Substitutions in a minibinder for an ArsR family regulator

The target is an ArsR family transcriptional regulator from Alphaproteobacteria.

Target sequence: MSHPRADTSSVASVFAALGDPTRLALLSRLADGPAQSVVELTRGTGLTRQGISKHLAVLEEAGVVSSARVGRESRFAIQPAGLAEASRYLERASRQWDEAAARLRALVED

Starting minibinder sequence: SIMELLIALVFLAAFFEDGLELLEELEKQIKKMKKKGKGTRKERKEYVNDKIEEQKKKGEKKAEKIVEKLKKEND

The predicted pose of the binder on its target:
Amino acid sequence: MSHPRADTSSVASVFAALGDPTRLALLSRLADGPAQSVVELTRGTGLTRQGISKHLAVLEEAGVVSSARVGRESRFAIQPAGLAEASRYLERASRQWDEAAARLRALVED
Amino acid sequence: SIMELLIALVFLAAFFEDGLELLEELEKQIKKMKKKGKGTRKERKEYVNDKIEEQKKKGEKKAEKIVEKLKKEND
Repeated sequence: MSHPRADTSSVASVFAALGDPTRLALLSRLADGPAQSVVELTRGTGLTRQGISKHLAVLEEAGVVSSARVGRESRFAIQPAGLAEASRYLERASRQWDEAAARLRALVED
Repeated sequence: SIMELLIALVFLAAFFEDGLELLEELEKQIKKMKKKGKGTRKERKEYVNDKIEEQKKKGEKKAEKIVEKLKKEND
């Protein structure tokens, strides 16, 4: 059984990808800086390169980061389009919440 | 900052996804109570407020845990 939110399937993968503190920390390190390799992103984390690579793959599949090959290594950077789509979804949800809350408030005061 | 934005997105997504469903269910419950003459206006208002505050606390607690882990990893 599914809960069809037909216009939210790709956005759901973005929020799932963001729901992990390690992945959020990786995004923080990629913010406002140059593209970085797995080796660079692994430093100071206490995780293995394999672990960091798996987290980056989740972020890339969700469209939040992109990678490009530079010499022998892949370098990763923030992909703003994925975050913008999630932001637009939240704006719609906020309006829906405001409307539902207003109806409920009126109903209880009636 | 981008980090604050990311944390807000995670919190809001979890809060709004479950929160909208909660509001719809509360609307159904309040309509049922009014149709059957159950509960005073004050009792219905308190019931709704308690449920909404419960949802807010759940979302805030989740966001706090994520923020604490991020500060620990980024220091």

All structures and binding effects described here are predicted by computation rather than measured.

What happens with L23A in the binder's first helix and I66G in its second?

Prediction: Essentially no change, so the starting design remains the current lead. A23 rests against target W97 and G66 has no lasting contact, but the start has no reliable bound arrangement to compare them with.

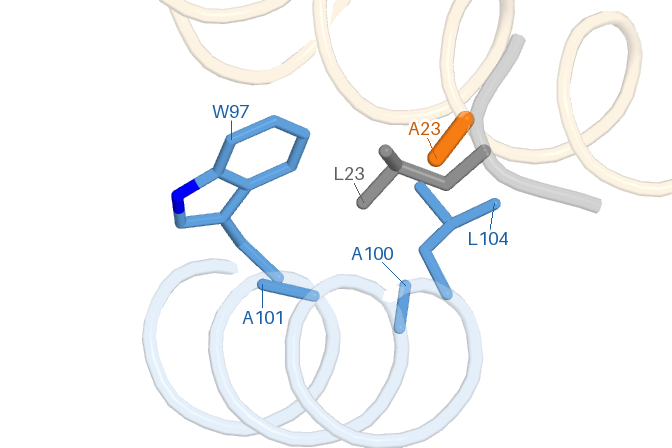
L23A with target W97, A100, A101 and L104, showing the old side chain in gray, the new in orange and target residues in blue. Each close-up shows one of several predicted models, with close polar atoms joined by dashes; the description keeps to bonds found in a majority of the models.

What does L70A, in the second helix, do?

Prediction: A large predicted gain makes this the current lead. The binder now settles into a defined position, with A70 against target P21, L24 and A25. A methyl group probably lets the helix approach where leucine is too bulky.

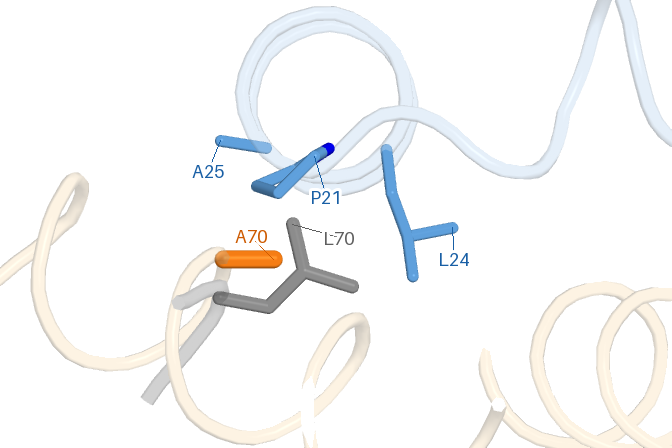
L70A with target P21, L24 and A25.

How do A14M and K69I, one in each helix, fare together?

Prediction: The calculation disfavors them. Binder A14 sits against target F15, whereas methionine only grazes F15 and G19, and binder K62 and I66 lose F15 too. Position 69 keeps target P21. Crowding at position 14 is plausible, though neither substitution is tested alone.

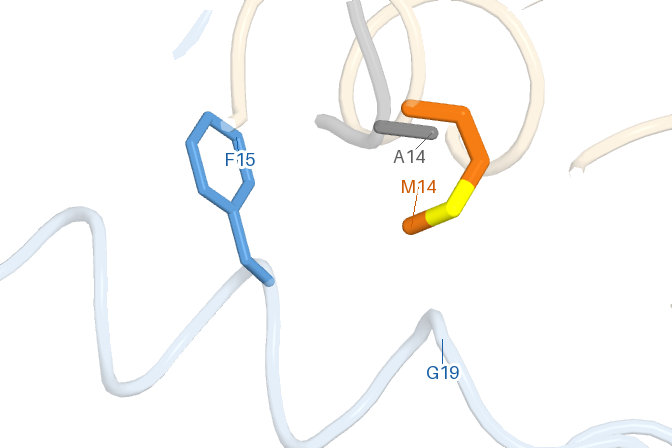
A14M with target F15 and G19.

What if V67Y puts an aromatic ring on the second helix?

Prediction: The effect is negative. Valine brushes target L24, while tyrosine finds no steady partner. Despite new contacts elsewhere, binder M3, L5 and L9 lose target S28, L83 and A86, respectively, suggesting that the ring shifts the helices.

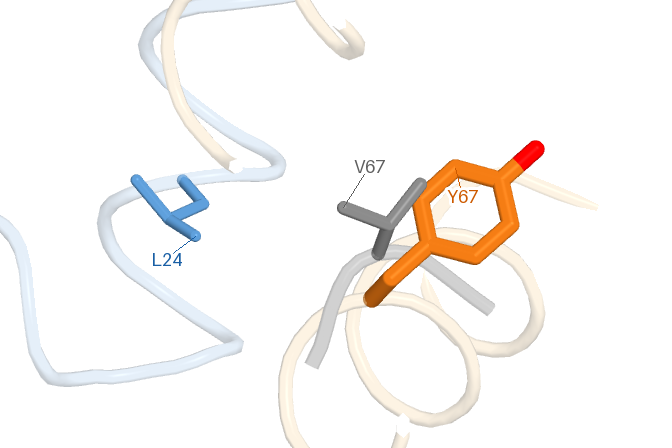
V67Y with target L24.

How about I30V, removing one carbon in the first helix?

Prediction: The step is neutral, and I30 stays. Both side chains meet target L107 and V108, and valine also reaches L104. This hydrophobic patch appears to accept either.

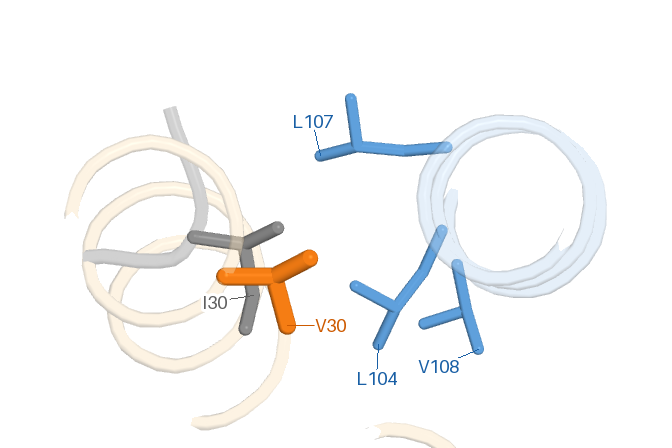
I30V with target L104, L107 and V108.

What follows from I66A, in the second helix?

Prediction: A large predicted loss. Isoleucine covers target F15, G19 and P21, but alanine merely skims L24. Binder A14 and E17 also lose target F15, so the larger hydrophobic side chain probably helps seat both helices.

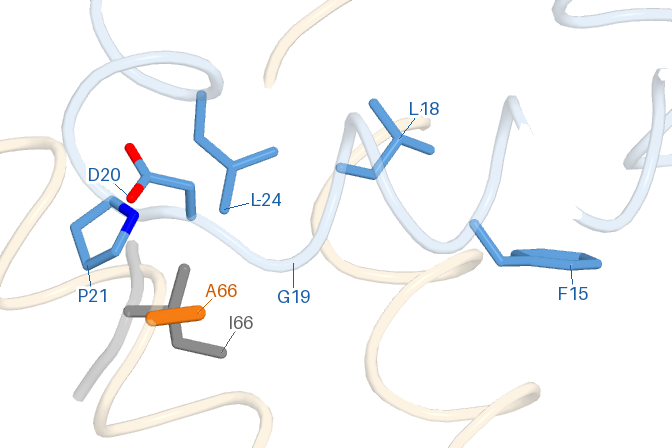
I66A with target F15, G19, P21 and L24.

And V67A, one position along?

Prediction: It is inferior by the score. The light touch on target L24 disappears, and binder M3, A14 and F16 lose contacts while others form. Since larger and smaller replacements both fall behind, valine may support the binder's own shape.

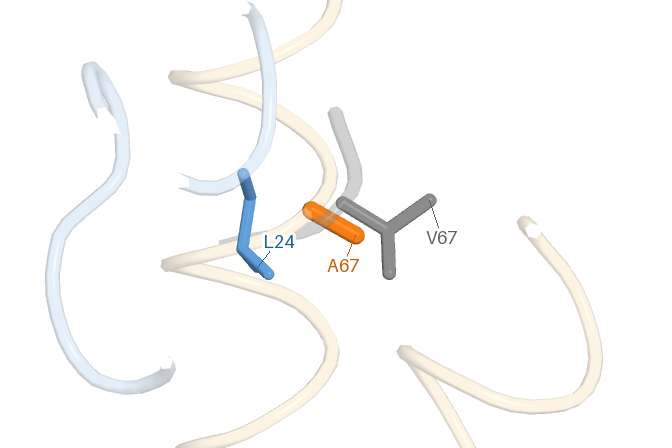
V67A with target L24.

What does the charge reversal K45E do in the second helix?

Prediction: Little changes, and K45 is retained. Its salt bridge to target E109 goes, and glutamate only brushes target R105 and V108. A new hydrogen bond from binder R44 to the backbone of target V108 may compensate.

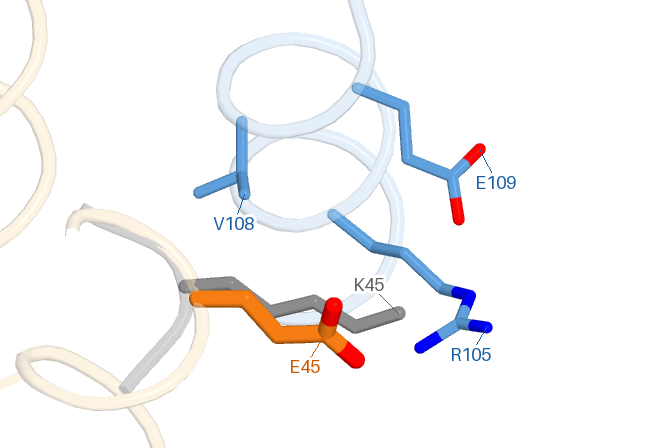
K45E with target R105, V108 and E109.

Suppose E21I in the first helix accompanies E73D in the second?

Prediction: The pair is strongly disfavored by the calculation. Neither residue at position 21 steadily meets the target. Binder E73 lies against target P21 and T22 and hydrogen bonds to T22, while the shorter aspartate loses that bond and hardly reaches either. Reduced reach may be responsible, but E21I could contribute.

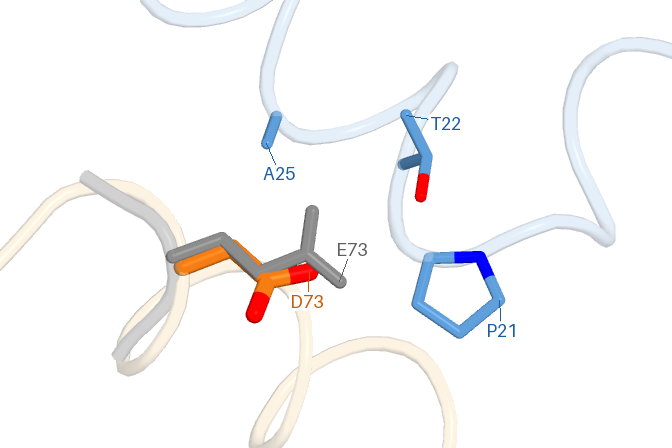
E73D with target P21, T22 and A25.

What about R44L and N74F, at opposite ends of the second helix?

Prediction: The effect is strongly negative, and the binder can no longer be placed reliably. In the current lead, R44 grazes target V108, while N74 contacts target R29 and hydrogen bonds to the backbone of target A25. Phenylalanine's side chain cannot make that bond, though either substitution could be the cause.

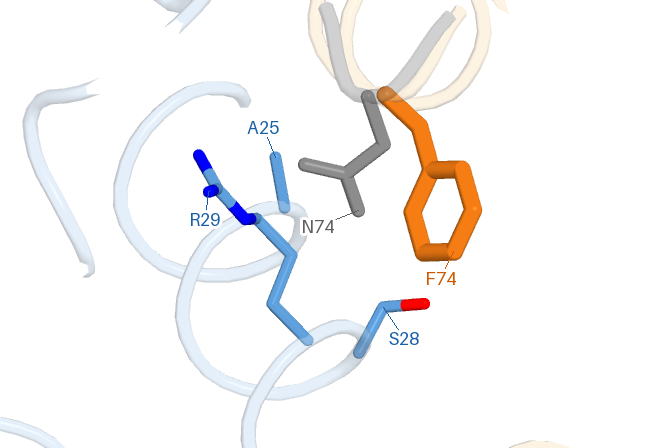
N74F with target A25, S28 and R29.

How does L9M, in the first helix, compare?

Prediction: It is far inferior by the score. Leucine nestles among target L18, A86, S87 and L90, and methionine simply trades S87 for L83. That hardly explains so large an effect, although binder A14 and F16 also lose target F15 and V11.

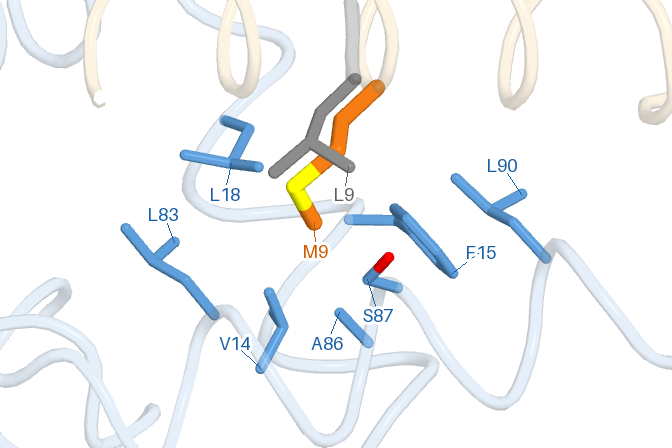
L9M with target L18, L83, A86, S87 and L90.

What comes of E17F with I30L, both in the first helix?

Prediction: The predicted loss is large, with no dependable bound arrangement. Beforehand, binder E17 touches target F15, and I30 meets target L107 and V108. Added bulk or altered branching could disturb these patches, but the two effects cannot be separated.

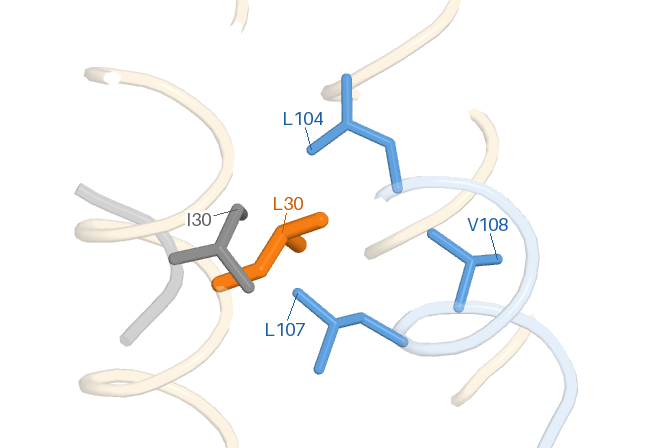
I30L with target L104, L107 and V108.

What if E73D is paired with E27A, in the first helix?

Prediction: The calculation strongly disfavors this step. Binder position 27 gives up a salt bridge to target R103, and position 73 again loses its hydrogen bond to target T22. Both pairs containing D73 fare badly, which casts suspicion on it without isolating it.

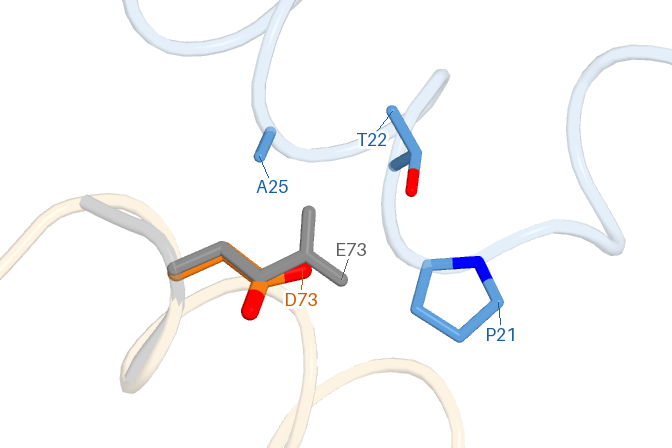
E73D with target P21, T22 and A25.

How do L20F in the first helix and R41E in the second fare?

Prediction: They are favored by the calculation and join L70A in the current lead. F20 keeps leucine's target partners, A93, Q96 and W97, perhaps offering them a broader surface. At position 41, the hydrogen bond moves from the backbone of target E109 to that of D110, although glutamate brings a like charge near both.

Elsewhere, binder L6 gains target L24 and binder R44 hydrogen bonds to the backbone of target V108, while binder K34 and K45 lose salt bridges. Neither substitution can be credited alone.

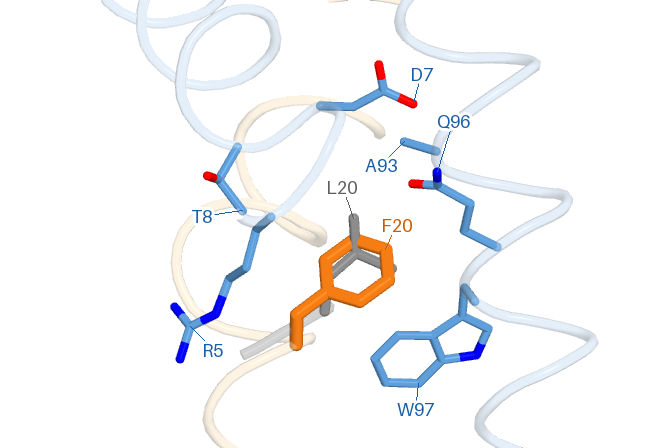
L20F with target A93, Q96 and W97.

What does A70I do in the second helix?

Prediction: It brings a large predicted loss. Isoleucine keeps target L24 and A25 but loses P21, and binder L6, V10 and A13 shed contacts while others appear. With leucine also far behind alanine, this site seems to need a small side chain.

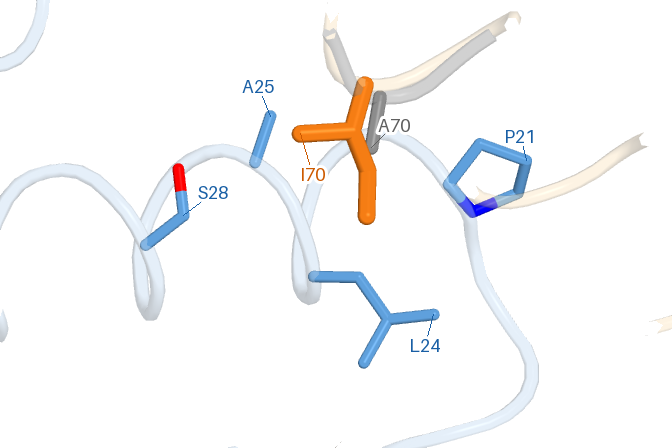
A70I with target P21, L24, A25 and S28.

How about A14V with I66G, one in each helix?

Prediction: The design is far inferior by the score. Both positions lose target F15, and G66 also loses G19 and P21, only skimming L24. This echoes I66A, though valine may contribute. The earlier neutral result with I66G probably reflects a start that had no defined interface to lose.

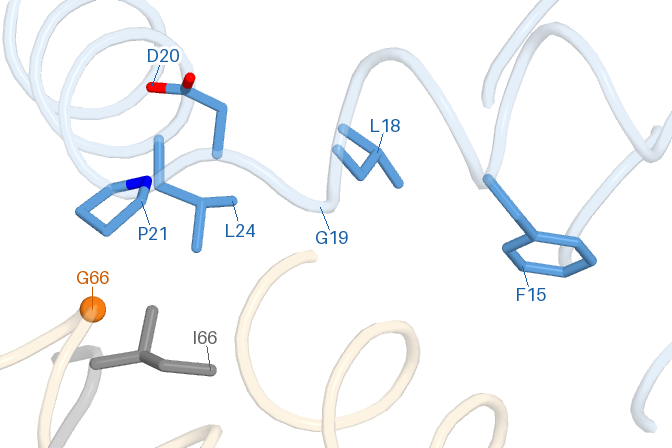
I66G with target F15, G19, P21 and L24.

What does I30V do now that F20 and E41 are present?

Prediction: Again there is no appreciable difference, and I30 stays. Valine preserves the contacts with target L107 and V108, which likely explains the tolerance.

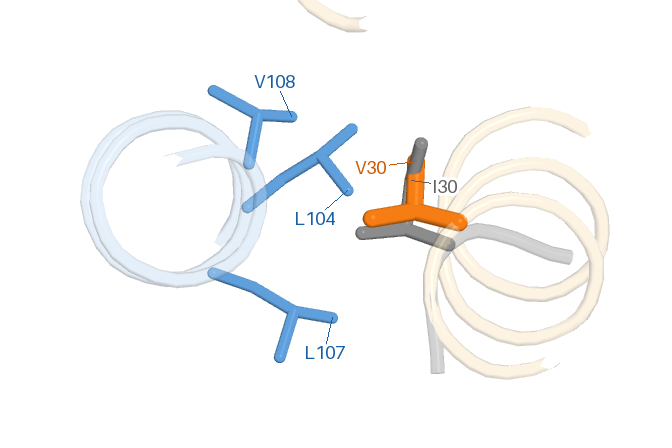
I30V with target L104, L107 and V108.

The best design overall carries L20F, R41E and L70A. It is far superior to the start by the score, and its interface is predicted with confidence.

Final sequence: SIMELLIALVFLAAFFEDGFELLEELEKQIKKMKKKGKGTEKERKEYVNDKIEEQKKKGEKKAEKIVEKAKKEND

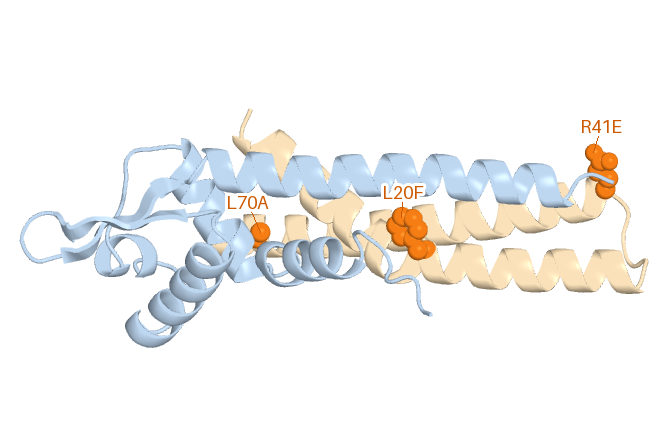
The final complex, with the target pale blue, the binder pale orange and the side chains from L20F, R41E and L70A as orange spheres.

What, then, does this target want from a binder? Most clearly, the predictions favor a small side chain at binder position 70, against target P21, L24 and A25, and a substantial hydrophobic one at 66, across target F15, G19 and P21. They prefer leucine to methionine at 9, beside target L18 and L90, and valine at 67 despite its scant contact. Position 30 accepts isoleucine or valine against target L107 and V108.

On the less certain evidence of paired substitutions, the predictions favor a small binder A14 against target F15, polar binder E73 and N74 hydrogen bonding to target T22 and A25, and aromatic binder F20 near target W97, together with E41. The salt bridge from binder K45 appears dispensable. The calculations argue against adding bulk at 70, trimming 66, or assuming that a similar side chain, such as methionine for leucine, is a safe exchange.